The starting design was a nanobody modelled against the protein component of ribonuclease P from Acetobacteraceae. No binding was measured: every structure and outcome here is a prediction.

Target sequence: MKKRPQFLHVARQGQKIVASSMIVQILPDSSQQETRVGFTVTKKVGNSVVRNRTKRRLREAFRLLAKEQEIPCADIVLVGRNSTRSRKFSRLKDDLSKALQKGHIK

Starting nanobody: QVQLVETGGGLVQAGGSLRLSCATSGFFFYLAALGWYRQAPGKERELVASITHDGSTNYADSVKGRFTISRDNAKNTISLEMNSLKPDDTAVYYCNIIGGYNREGENWGQGTQVTVSS

Modelled complex:
Amino acid sequence: MKKRPQFLHVARQGQKIVASSMIVQILPDSSQQETRVGFTVTKKVGNSVVRNRTKRRLREAFRLLAKEQEIPCADIVLVGRNSTRSRKFSRLKDDLSKALQKGHIK
Amino acid sequence: QVQLVETGGGLVQAGGSLRLSCATSGFFFYLAALGWYRQAPGKERELVASITHDGSTNYADSVKGRFTISRDNAKNTISLEMNSLKPDDTAVYYCNIIGGYNREGENWGQGTQVTVSS
């Protein structure tokens, strides 16, 4: 997921789950048979170095979770917050897992 | 670590009915598109019915009007109701997710045998 309009589409049309250290936006994509994942952080998280590190930590947490459980077809956006940058890495993965489980409530 | 367990197969006379069930684990079920496949001896596995996360269905022409796929998000299962069975429906039936993030080492269950005698 590489373009701002695609991020805005998921933000507008998807389910938004606020977890302790991140926001997870999920839009199931029954028409494309692929999973797309994007990572973004707000400017409040810090300068570009801090934001890029925060993105990398979210990217790695997603990768490790996906090794444990298959992620079905959906557009997913992980949004880094100020709390994301200081969260212990093992807890980032757990927060993501819990957020994805909560999505089934709908 | 997708796991899939198919049940409900058996021997049935032509014109009869069977209901297959698929118990699943190892993925976020509510997001998934899932399908039933079948494989007759000497043939390639083919998709016969699919169901999206929101319940929309699609069927192969050969089973349309006779088969019904359904899902139960509370139990993480899908089912296939098969009516008006024909000898040509004889095959091993498998369920699986359709697509996903990491499909390396695609995983299938053992399947359930459906045999339709004339």

Residues are numbered sequentially along each chain, not by an antibody scheme. The nanobody gathered around a target loop running from Q69 to C73. Binder V2, F27 and I97 lay against its E70, to which G26, Y101 and N102 hydrogen-bonded through their backbones. In CDR1, F28 rested between this loop and the target helix carrying L100. CDR2 sat by target P28 and S30, and Y101 of CDR3 reached target T35, F62, A66 and I71.

The first candidate, N102K in CDR3, was computed to be strongly unfavorable. The asparagine's backbone had bonded to target E70. Lysine might seem a natural partner for a glutamate, but the variant had no reliable pose from which to read a cause.

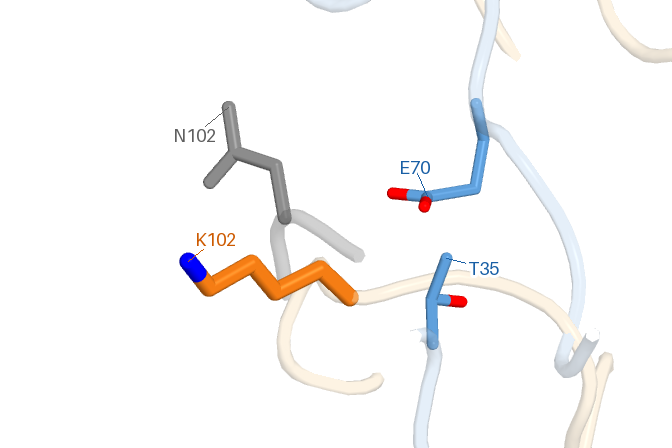
N102K laid onto the earlier pose near target T35 and E70, with the old side chain gray, the new one orange and target residues blue. Throughout, dashed lines are the polar contacts of just the one model drawn; the description keeps to bonds found in a majority of the models.

H53Y in CDR2 was expected to enhance affinity. Histidine had touched target P28 and S30; tyrosine kept both and added D29 and I105, probably because its larger ring covered more surface. This design became the baseline.

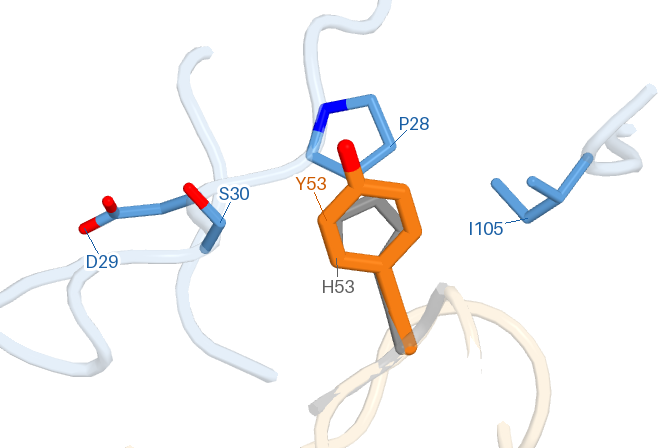
H53Y with target P28, D29, S30 and I105.

G26D in CDR1 was expected to reduce affinity sharply. Glycine's main-chain bond to target E70 disappeared, leaving aspartate only grazing Q69. Binder Y101 and N102 also lost their bonds to E70, and a new salt bridge from binder R103 to that glutamate did not compensate.

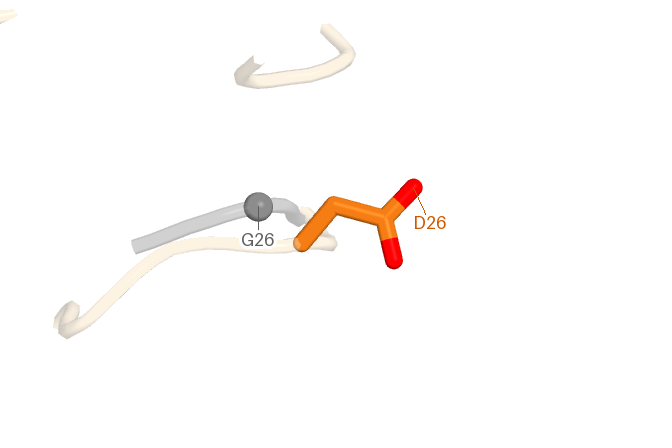
G26D, with the old binder laid onto the new pose and no target residue close enough to draw.

The smaller, neutral G26S was also computed to be highly unfavorable. Serine only brushed target Q69 and E70, the same backbone bonds vanished, and binder F27 came off E70. Charge alone therefore seemed unlikely to explain the aspartate result.

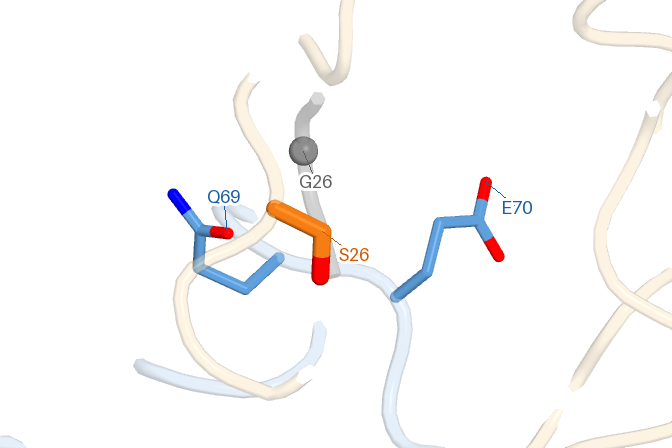
G26S beside target Q69 and E70.

With Y101V in CDR3, expected affinity fell steeply. Valine still met target T35, A66 and I71, but lost tyrosine's contact with F62 and its backbone bond to T35. It was probably too short to fill this largely nonpolar site.

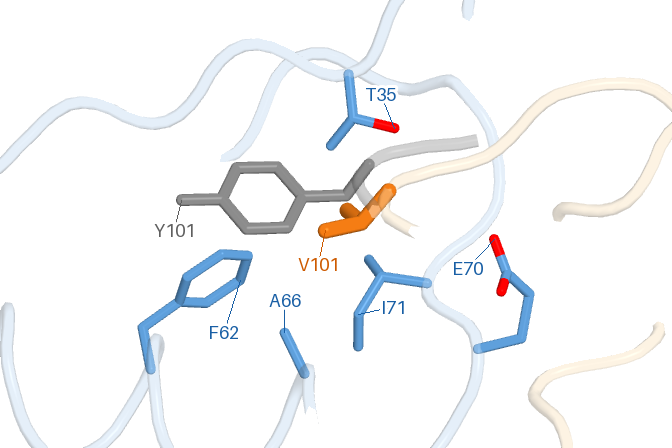
Y101V among target T35, F62, A66, E70 and I71.

Y101I was computed to be unfavorable, though less severely. Isoleucine reached target F62 but missed A66, and the bond to T35 was again absent. Hydrophobicity alone apparently could not replace the tyrosine's shape.

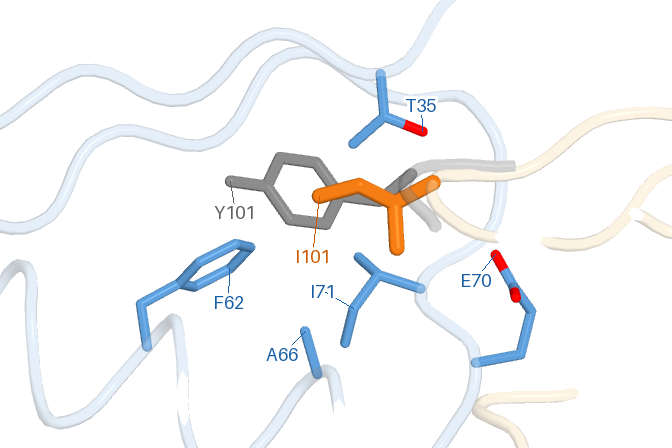
Y101I among target T35, F62, A66, E70 and I71.

Y30H in CDR1 left expected affinity essentially unchanged. Tyrosine had hydrogen-bonded to the backbone of target L100 and lain against G103, H104 and I105. Histidine bonded to the backbones of L100, Q101 and G103, while binder L31 lost target I26 and P28. Gains and losses may have cancelled, and the baseline kept its tyrosine.

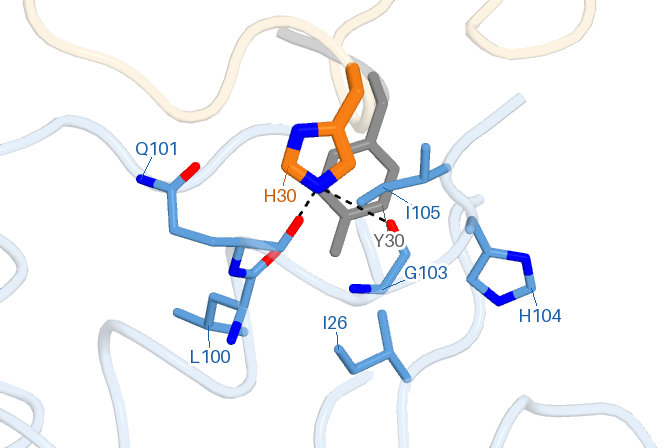
Y30H near target L100, Q101, G103, H104 and I105.

A large reduction in affinity was expected for F27I in CDR1. Isoleucine touched target E70 as phenylalanine had, but binder N102 lost its bond to E70 and binder I98 left target Q32. Branching close to the backbone may have disturbed the surrounding loops.

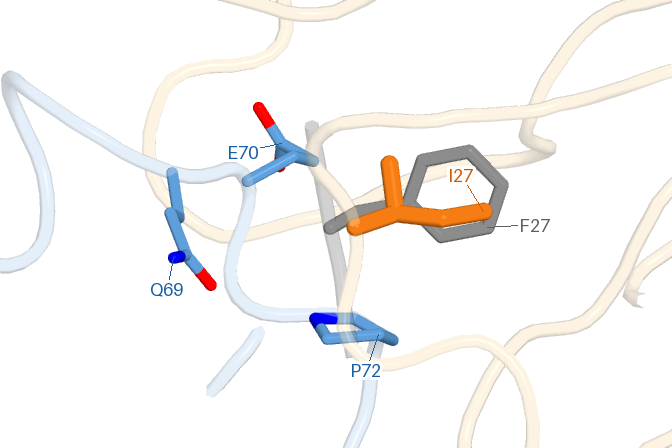
F27I beside target Q69, E70 and P72.

F27H, too, was computed to be very unfavorable. It put a smaller, polar ring in place of the one against target E70, and the complex could not be modelled with confidence. A need for nonpolar character here was plausible, but no contacts could confirm it.

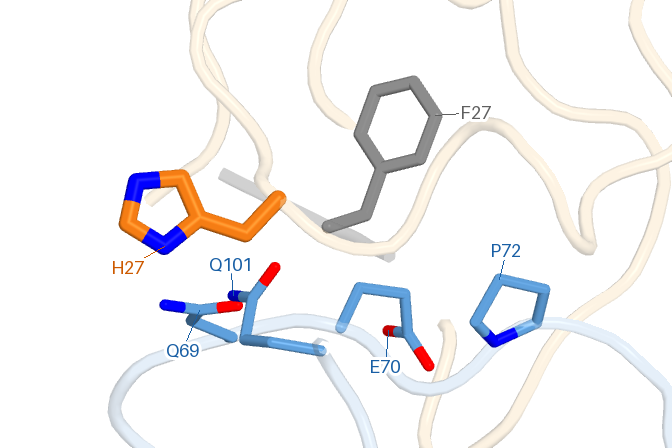
F27H laid onto the earlier pose near target Q69, E70, P72 and Q101.

L31F in CDR1 was computed to be favorable. Leucine had touched target I26, P28 and P72. Phenylalanine gave up P72 but added I17, L100 and G103, spanning the target's strands and helix, a nonpolar patch that presumably suited a broad ring. Binder F28 gained contact with target L65 and S97 and a main-chain bond to E70, although binder Y30 lost its bond to L100. The edit joined H53Y in the baseline.

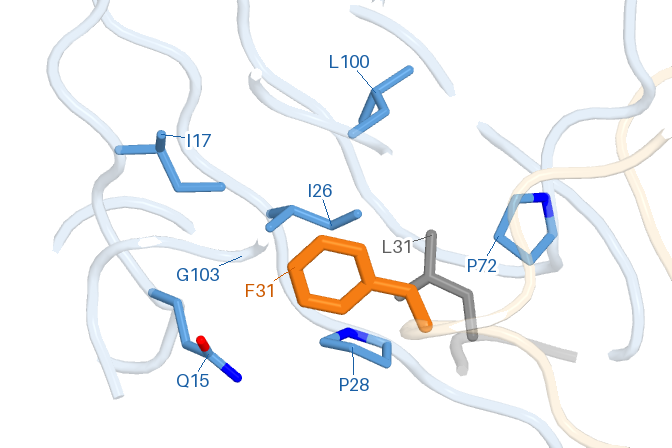
L31F among target I17, I26, P28, P72, L100 and G103.

The nearby F28I was expected to reduce affinity greatly. Isoleucine kept the main-chain bond to target E70 and still touched P72, L100 and Q101, but lost L65, Q69, I71 and S97. Binder F31 also slipped off target I17 and G103. The ring at 28 probably both filled its own site and positioned its neighbor.

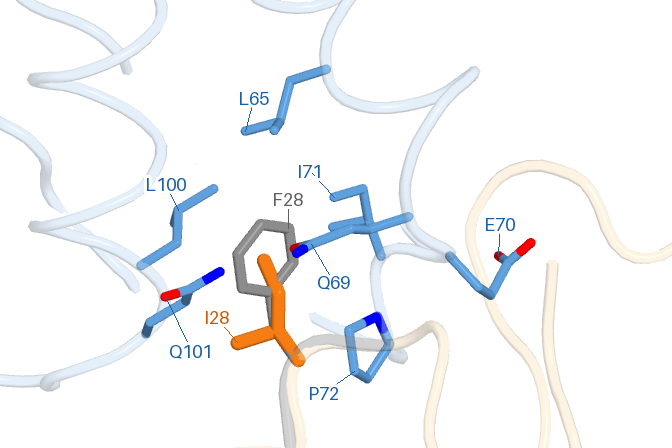
F28I among target L65, Q69, I71, P72, L100 and Q101.

For A33Y in CDR1, the expectation was enhanced affinity. Alanine had made no consistent contact, whereas tyrosine reached target S30 and C73, apparently using vacant space. Binder F31 added target Q15, and binder G100 formed a main-chain bond with target Q33. The baseline now carried H53Y/L31F/A33Y.

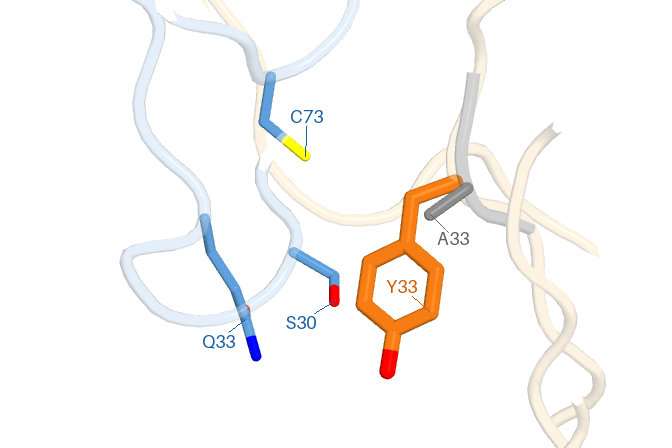
A33Y with target S30, Q33 and C73.

F27M was computed to be about neutral and was not adopted. Methionine only skimmed target Q69 and E70, while binder I97 picked up E70 and the backbone of binder G100 bonded to target T35. Close contact from a ring thus seemed dispensable. Unlike isoleucine and histidine, which were tried on an earlier baseline, methionine is both nonpolar and unbranched, which may explain its tolerance.

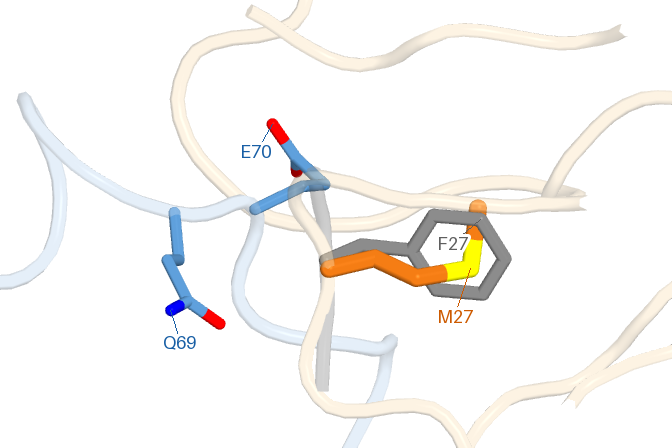
F27M beside target Q69 and E70.

Y101W brought a large drop in expected affinity. Tryptophan touched the same target residues as tyrosine, yet lacked the backbone bond to T35, as valine and isoleucine had. Binder Y33, I97 and I98 also lost target C73, P72 and Q33 respectively, suggesting that the bulkier ring displaced the loops.

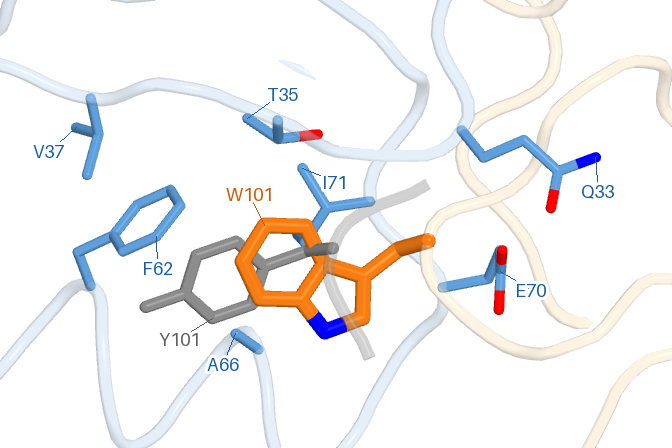
Y101W among target T35, F62, A66, E70 and I71.

Tried on the newer baseline, G26S was again computed to be strongly unfavorable. This time serine preserved the main-chain bond to target E70, and binder R103 formed a salt bridge there. Binder Y101 and N102 nevertheless lost their bonds to E70, as with every edit at 26. Glycine may have allowed a fit that let both loops hold the glutamate together.

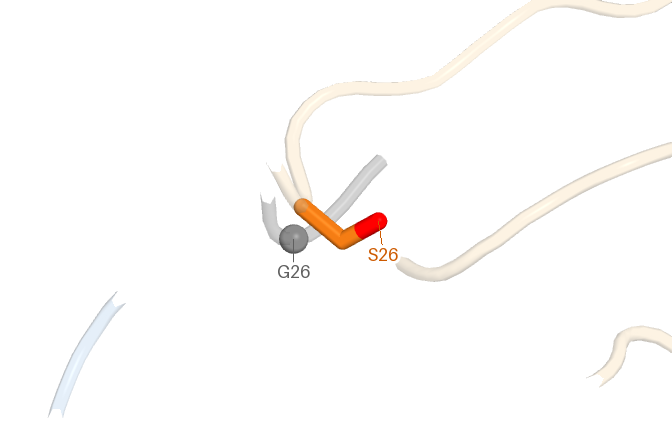
G26S, with no target residue close enough to draw.

I97F in CDR3 was expected to reduce affinity substantially. Isoleucine had rested on target P72, and the phenylalanine variant yielded no dependable binding arrangement. Crowding at the base of the loop was one possible cause.

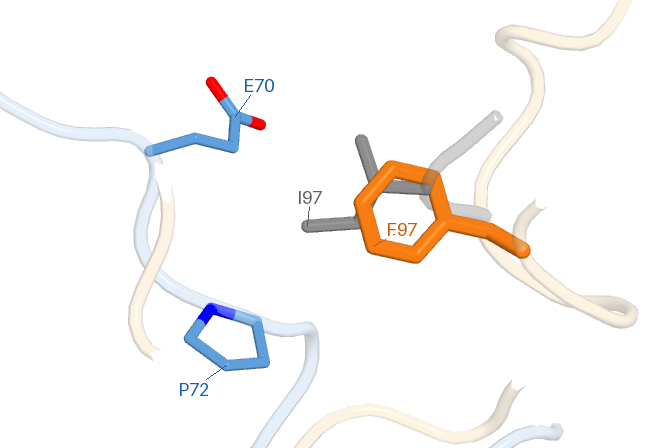
I97F near target E70 and P72.

G99S, also in CDR3, was computed to be markedly unfavorable. Glycine had only lightly touched target Q33 and C73, yet with serine the pose became uncertain. Contacts did not explain this, though the loop may have needed glycine's flexibility or small size.

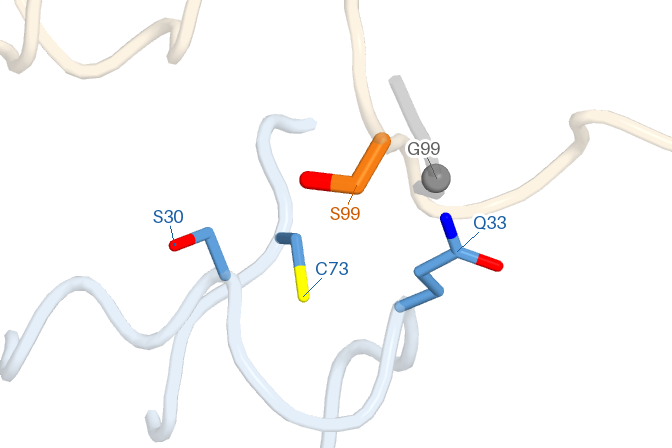
G99S near target S30, Q33 and C73.

The best design overall was H53Y/L31F/A33Y, with a confidently modelled interface and an expected affinity far above that of the start.

Final nanobody: QVQLVETGGGLVQAGGSLRLSCATSGFFFYFAYLGWYRQAPGKERELVASITYDGSTNYADSVKGRFTISRDNAKNTISLEMNSLKPDDTAVYYCNIIGGYNREGENWGQGTQVTVSS

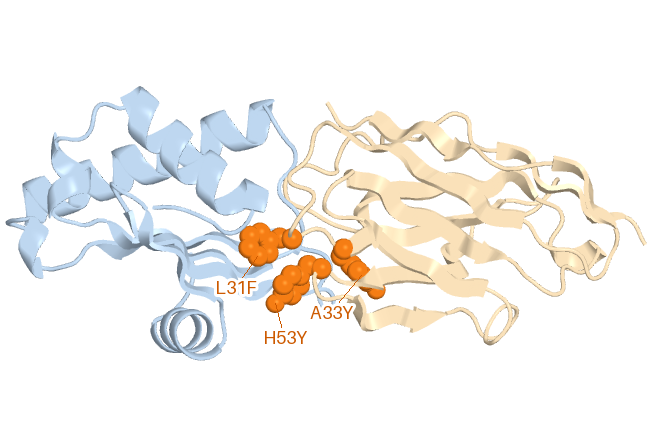
The final complex, with the target pale blue, the binder pale orange and the side chains that differ from the start as orange spheres.

For this target, the predictions favored a binder that held E70 and I71 through backbone hydrogen bonds and surrounded them with well-fitted aromatic rings. At the core, binder F28 lay among target L65, I71 and L100, and binder Y101 met T35, F62 and A66. Larger rings were favored around them: phenylalanine at binder 31 for target I17, I26 and L100, tyrosine at 33 for S30 and C73, and tyrosine at 53 for P28. Binder position 30 accepted tyrosine or histidine, and 27 accepted phenylalanine or methionine.

The predictions argued against replacing the binder's glycines at 26 and 99, shrinking 28, making 101 smaller or larger, or introducing isoleucine or histidine at 27, phenylalanine at 97 or lysine at 102. A salt bridge to target E70 was no apparent substitute for the backbone bonds around it.